Side-chain replacements in a minibinder against a PAS fold protein

The target is a PAS fold protein from an unclassified Synechococcus, possibly a single domain of it, and the binder is a helical protein of 77 residues. No binding was measured; all structures and outcomes here are computed predictions.

Target sequence: MENLLSLVVNATDNCIYVKDRDLRFLFVNSAVSRLYEADAESMIGKSDIDFIAPEQSALFNEADRRVIDSGVKECFRFEIEIKGVIYIAEDHKFPVMIDGSRCVAGIGVLTPKAG

Starting design: MSRQEEILARMLRAHLESLGLAGMPIAAVLARSEREGEPPALNLRVVLFEAFARQNPGLSFEEAARRFDDELAESLR

The binder's first helix lies across the target's strands. Its Ile7, Met11, Ala14 and His15 cover a nonpolar patch that includes target Ile16, Val18, Phe94, Val96 and Ile98, while its Arg3 forms a salt bridge with target Asp99. A binder loop carrying Ala41 and Leu42 reaches target Asn14, Glu90 and His92. Binder helices 3 and 4, along with binder Leu8, gather around the target's N-terminal helix, notably Leu4, Leu5 and Val8.

Each trial makes a replacement in the best design so far, called the baseline, and is judged against it.

Trial 1. A change is made to the binder: Arg10→Gln, in helix 1. The predicted outcome for binding is essentially no change. Glutamine rests against target Ile98 as arginine does, and binder Ser75 gains a hydrogen bond to the backbone of target Leu4. Both side chains have a nonpolar stem, which suggests that the stem matters more here than the charge. The starting design remains the baseline.

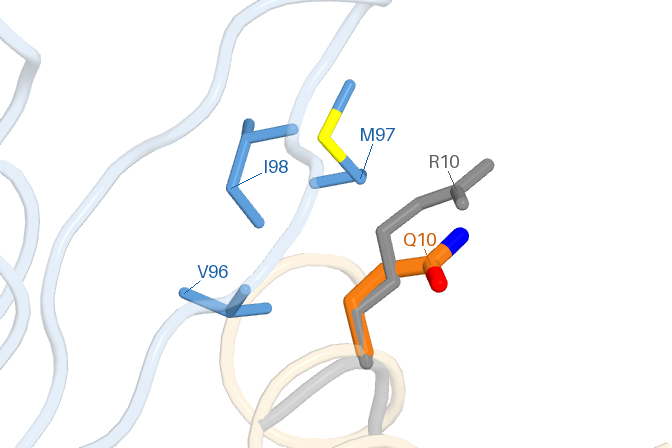
Arg10→Gln beside target Val96, Met97 and Ile98, with the old side chain gray, the new one orange and target residues blue. These views use one predicted model apiece and draw its polar contacts as dashes; the text counts only contacts that most of the models share.

Trial 2. Consider Ile26→Thr, in helix 2. Relative to the baseline, the predicted affinity is raised. Neither residue makes steady contact with the target, and elsewhere binder Met11 loses its contact with target Gly106, so the contacts do not explain the gain. An effect through the binder's own fold is possible. Thr26 is carried forward.

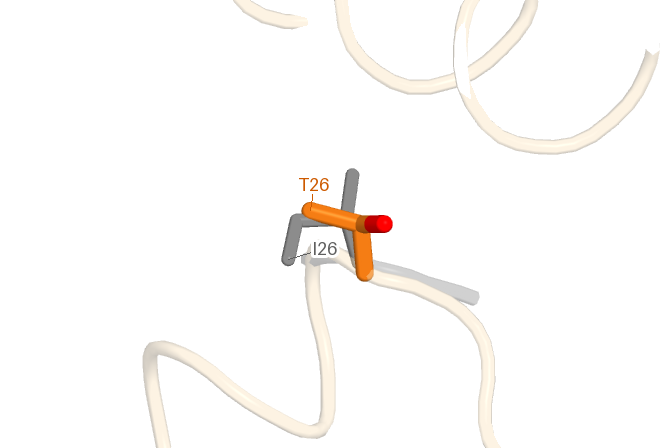
Ile26→Thr, with no target residue near enough to be drawn.

Trial 3. Put simply, Ile7→Val in helix 1 is predicted to leave the binder sticking about as tightly as before. Isoleucine touches target Val18, Leu26 and Ile98; valine, a carbon shorter, no longer reaches Leu26. A branched nonpolar side chain apparently serves this patch even without that extra reach. Ile7 stays.

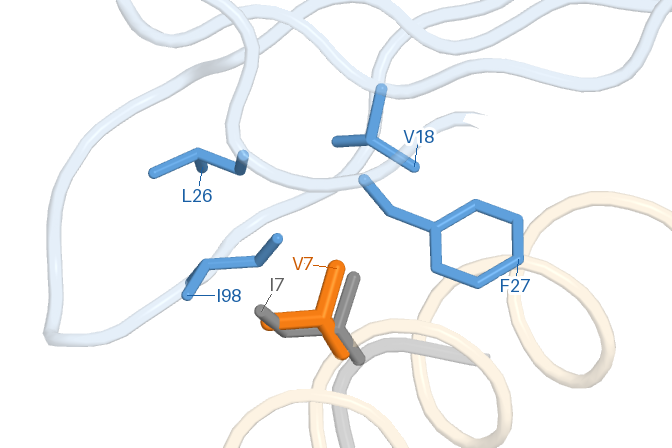
Ile7→Val among target Val18, Leu26, Phe27 and Ile98.

Trial 4. Against this target, the Gln55→Val variant is predicted to be about as good a binder as the baseline. At this helix 3 position, glutamine lies against target Ala11, whereas valine meets target Leu7. Binder Ala51 also picks up target Val8. Exchanging one small nonpolar contact for another seems an even trade, and Gln55 is retained.

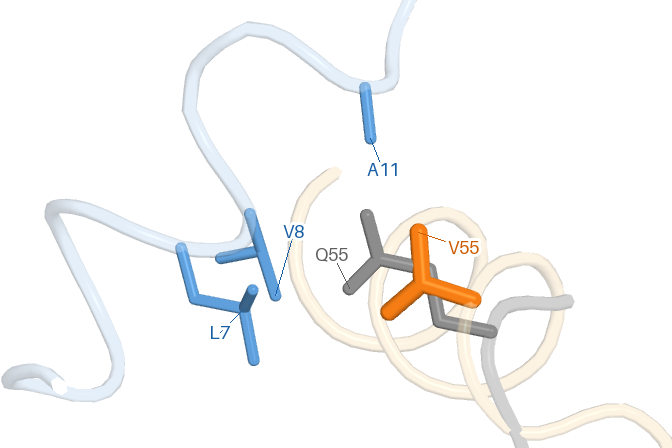
Gln55→Val near target Leu7, Val8 and Ala11.

Trial 5. The binder receives Glu5→Val, in helix 1. Predicted binding is about the same. Both side chains touch target Asn3. Elsewhere, binder Met11 regains target Gly106, binder Ser75 hydrogen-bonds to Asn3, and binder Glu6 no longer sits close to the like-charged target Asp99. These shifts look favorable but bring no clear gain, and the charge at position 5 appears dispensable. The baseline stands.

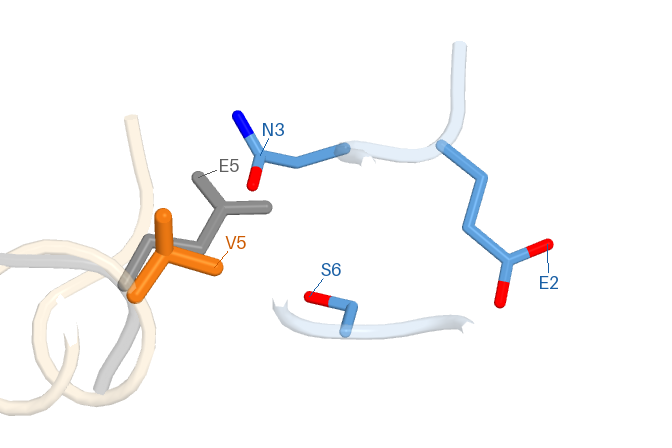
Glu5→Val beside target Glu2, Asn3 and Ser6.

Trial 6. Take Leu8→Met, in helix 1. The computed affinity is neither clearly raised nor lowered. Leucine nestles among target Leu5, Val9 and Phe27, and the longer, more flexible methionine keeps these partners while adding Ser6. Either residue presumably covers the nonpolar surface adequately. Leu8 stays.

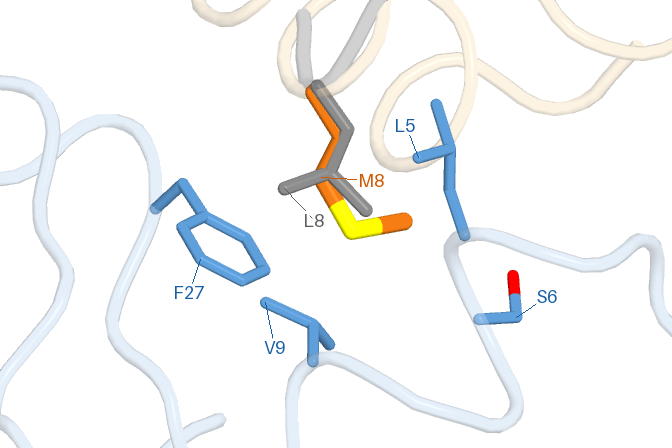
Leu8→Met among target Leu5, Ser6, Val9 and Phe27.

Trial 7. In short, with Glu5→Asp the binder is expected to hold the target much as before. The shorter acid gives up glutamate's contact with target Asn3 and forms a hydrogen bond to target Ser6. Together with the valine result, this suggests a permissive position, where a polar bond adds little because water can offer the same. Glu5 is kept.

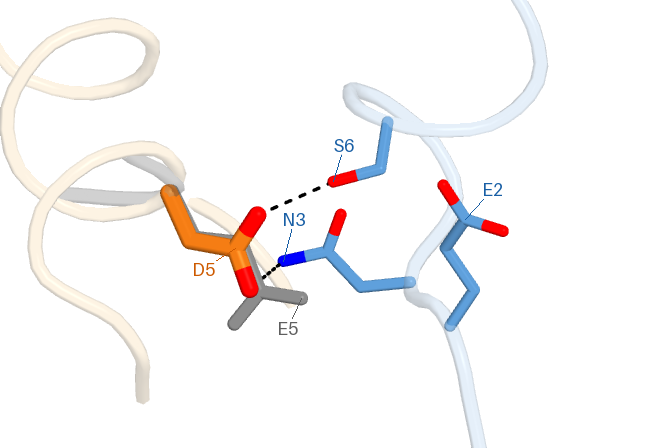
Glu5→Asp beside target Glu2, Asn3 and Ser6.

Trial 8. The Leu30→Ile variant is modelled as an equally good binder, or nearly so. This helix 2 position has no lasting contact with the target in either form. The replacement preserves size and nonpolar character, so the fold probably accommodates it easily. The baseline is unchanged.

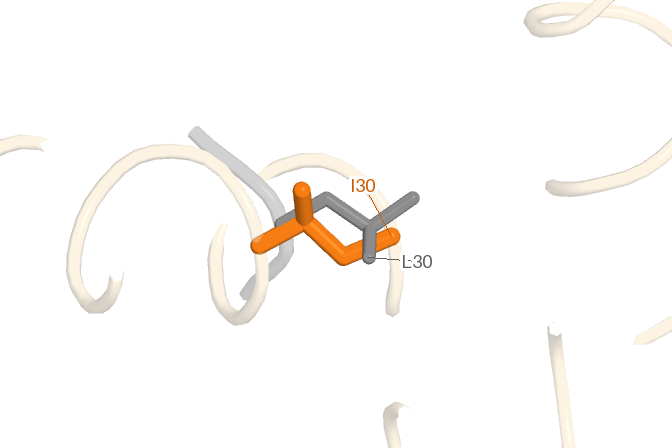
Leu30→Ile, with no target residue within drawing range.

Trial 9. A replacement is made in helix 3: Arg54→His. The predicted result is no real change in binding. Arginine donates a hydrogen bond to the backbone of target Ala11, while the shorter histidine finds no steady partner. Binder Leu42 also stops resting against target His92. The arginine's bond is evidently not essential in the model, but Arg54 remains in the baseline.

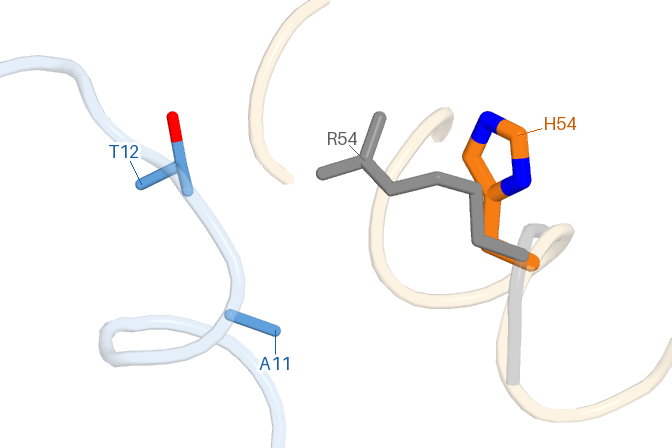
Arg54→His near target Ala11 and Thr12.

Trial 10. Consider Leu8→Ile. Compared with the baseline, the predicted affinity is roughly level. Isoleucine meets the same target Leu5, Val9 and Phe27, and binder Ser75 gains a hydrogen bond to target Asn3. With leucine, methionine and isoleucine all comparable, this site seems to accept medium-sized nonpolar side chains of varied shape. Leu8 is again retained.

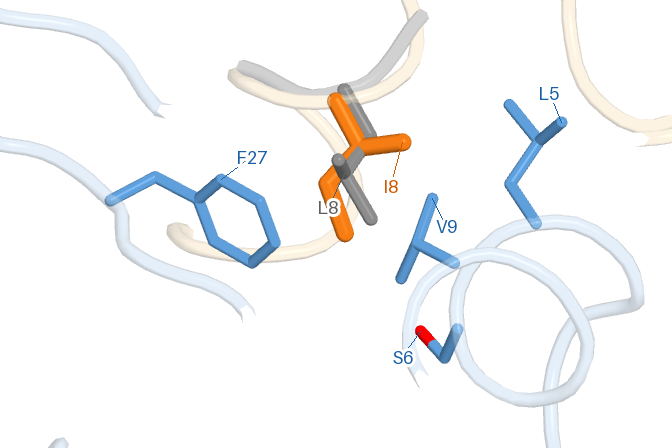
Leu8→Ile among target Leu5, Ser6, Val9 and Phe27.

Trial 11. Put simply, His15→Leu in helix 1 is predicted to make the binder stick less tightly. Both residues touch target Phe94. Binder Gln4 gains contact with target Phe27, binder Glu5 with target Ser6, and binder Glu6 moves clear of target Asp99, but binder Leu44 loses target Ile107. Histidine's flat, polar ring may suit the site better than a branched hydrocarbon, although the cause could also lie in these wider shifts. His15 stays.

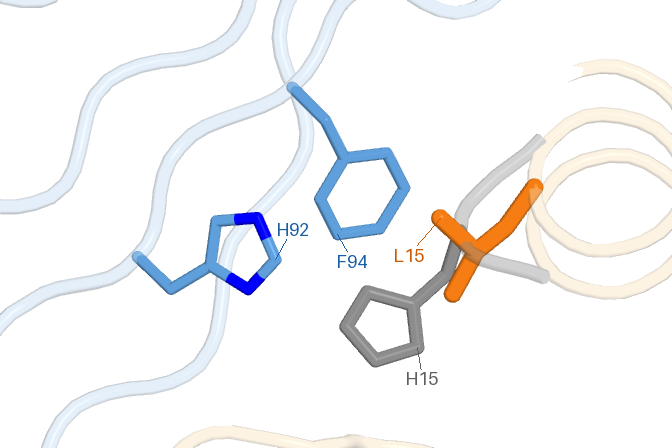
His15→Leu beside target His92 and Phe94.

Trial 12. Toward this target, the Leu19→Arg variant is predicted to be a far better binder than the baseline. Leucine, late in helix 1, only grazes target Lys73 and His92. Arginine reaches far enough to hydrogen-bond to His92, and binder Ala51 gains contact with target Val8. The new positive charge lies close to Lys73, which would ordinarily be a cost. A plausible reading is that a long polar side chain suits this polar edge well enough to outweigh the repulsion. Arg19 joins Thr26 in the baseline.

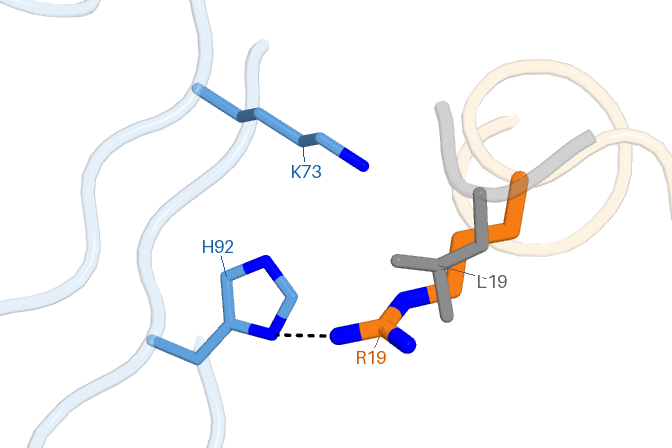
Leu19→Arg beside target Lys73 and His92.

Trial 13. A change is made in helix 3: Ala51→Met. The predicted outcome for binding is a decline. Methionine keeps alanine's contacts with target Val8 and Ala11 and adds Thr12. However, binder Phe52 loses Val8, binder Arg54 loses its hydrogen bond to the Ala11 backbone, and binder Glu5 loses one to target Ser6. The larger side chain probably props the surfaces apart, so a residue can gain contact while the interface suffers. Ala51 is kept.

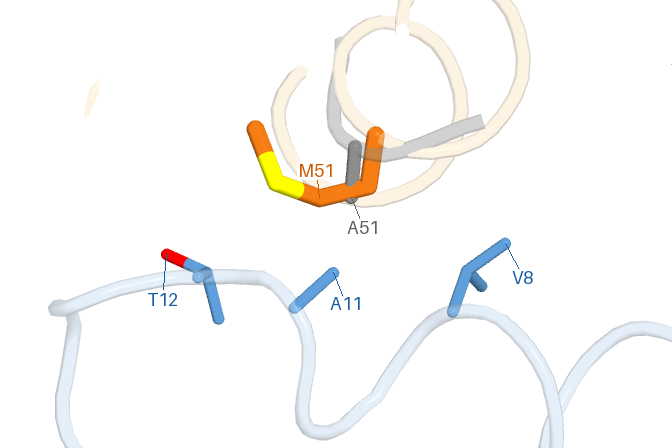
Ala51→Met against target Val8, Ala11 and Thr12.

Trial 14. Now take Ser33→Ile, in helix 2. Relative to the baseline, the computed affinity rises. Neither serine nor isoleucine touches the target consistently, so the contacts offer no explanation. Isoleucine is more nonpolar and generally more at home in a helix, and it might steady the binder's fold, but that is conjecture. Ile33 is carried forward with Arg19 and Thr26.

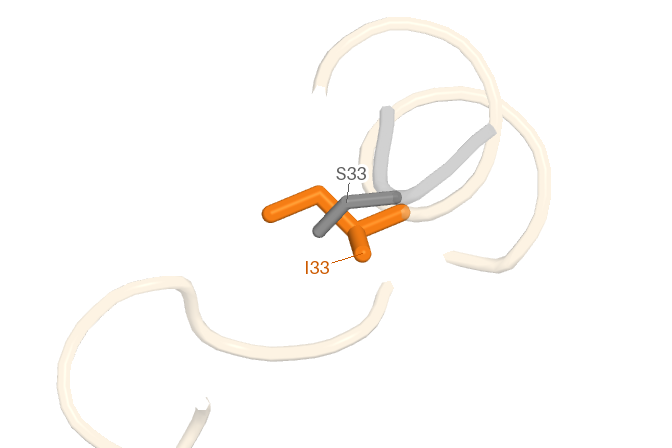
Ser33→Ile, with no target residue close enough to appear.

Trial 15. In brief, Ser18→Ala in helix 1 is expected to leave the binder's grip about as it was. Both small residues merely brush target Lys73, so the serine hydroxyl seems to contribute little. Ser18 stays.

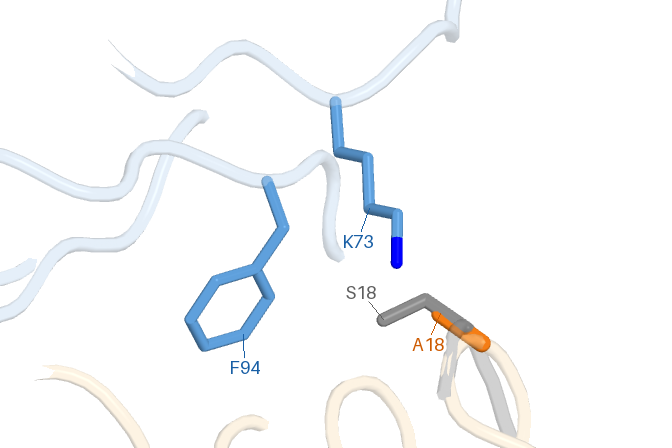
Ser18→Ala near target Lys73 and Phe94.

Trial 16. The His15→Trp variant is predicted to be a worse binder than the baseline. Tryptophan still meets target Phe94, but binder Ala14 loses its contact with that ring, and binder Leu42 loses its backbone hydrogen bond to target His92. Since leucine also fares worse, neither nonpolar character nor a flat ring seems sufficient. Histidine's particular size and polarity may let its neighbors sit properly, and it is retained.

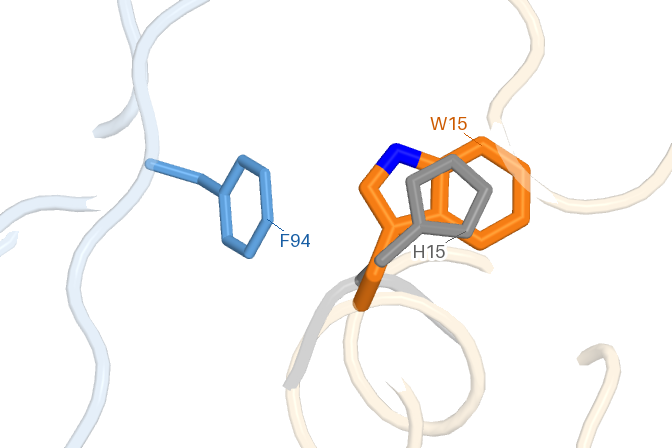
His15→Trp beside target Phe94.

Trial 17. The binder is given Leu72→Met, in helix 4. Predicted binding hardly changes. In the current baseline, leucine makes only glancing contact with target Leu4 and Leu5, and methionine brushes Leu4 alone. There is probably little here to lose, and Leu72 remains.

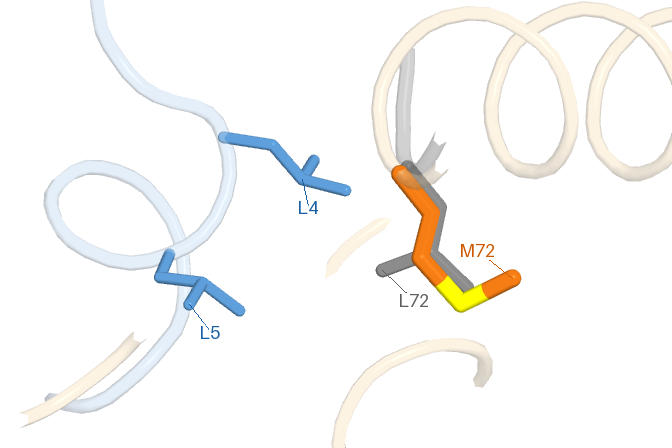
Leu72→Met near target Leu4 and Leu5.

Trial 18. Consider Leu42→Thr, in the loop before helix 3. The modelled affinity stays near that of the baseline. Leucine lies across target Glu90, His92, Gly108 and Val109, with a backbone hydrogen bond to His92. The smaller threonine keeps only the contacts with Glu90 and His92, without that bond. Binder Val47 also loses target Asn14, while binder Ser18 gains a backbone hydrogen bond to target Lys73, which may partly compensate. Leu42 is kept.

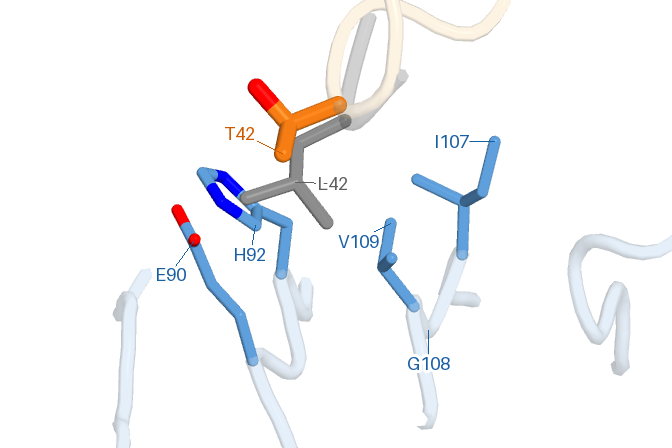
Leu42→Thr among target Glu90, His92, Ile107, Gly108 and Val109.

Trial 19. Put simply, Met11→Tyr in helix 1 is predicted to loosen the binder's hold. Methionine fits among target Ile16, Val18, Phe94 and Ala105. Tyrosine trades Phe94 for Gly106 and hydrogen-bonds to the backbone of target Gly106 and Ile107. Binder Gln4 gains target Phe27, but binder Ala14 loses Phe94. The rigid ring likely disturbs a nonpolar fit that flexible methionine achieves, and the new hydrogen bonds do not repay the cost. Met11 stays.

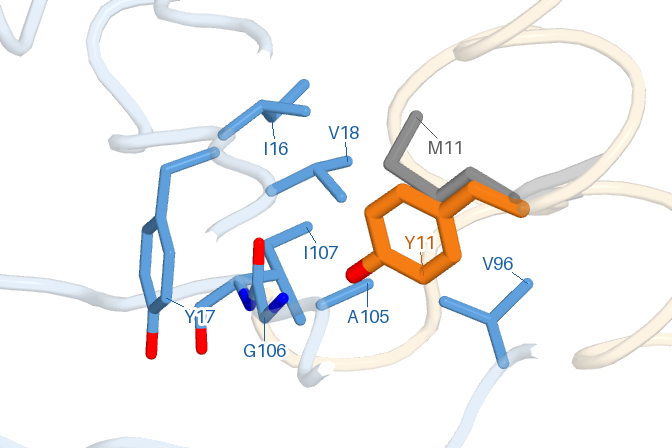
Met11→Tyr among target Ile16, Tyr17, Val18, Val96, Ala105, Gly106 and Ile107.

The best design overall carries Leu19→Arg/Ile26→Thr/Ser33→Ile. It is predicted to bind far better than the starting design, and its interface is modelled with confidence. In this last model, binder Arg19 lies against target Lys73 and the hydrogen bond to His92 is not seen, so that explanation of its benefit remains tentative.

Final design: MSRQEEILARMLRAHLESRGLAGMPTAAVLARIEREGEPPALNLRVVLFEAFARQNPGLSFEEAARRFDDELAESLR

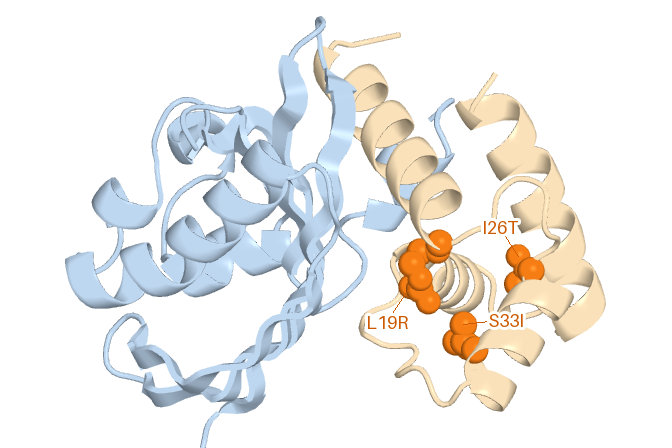
The whole final complex, with the target pale blue, the binder pale orange and the side chains that differ from the start as orange spheres.

The predictions favor a binder that covers the target's nonpolar strands and N-terminal helix with closely fitting side chains. Binder position 7 accepts isoleucine or valine, and position 8 leucine, isoleucine or methionine. Near target Phe94, flexible methionine is preferred at binder position 11 and histidine at 15, while small alanine suits position 51, opposite target Val8 and Ala11. Binder Leu44, Val47, Leu48 and Phe52, and the salt bridge from binder Arg3 to target Asp99, persist in the final model, though none was varied.

At the polar edge by target Lys73 and His92, the predictions strongly favor arginine over leucine at binder position 19. They also favor Thr26 and Ile33 in the binder, for reasons the contacts do not reveal. Binder positions 5, 10, 18, 30, 42, 54, 55 and 72 tolerate the alternatives tried. What the predictions advise against is extra bulk at 11 or 51, and leucine or tryptophan at 15: each keeps or adds contacts of its own while other binder residues lose theirs.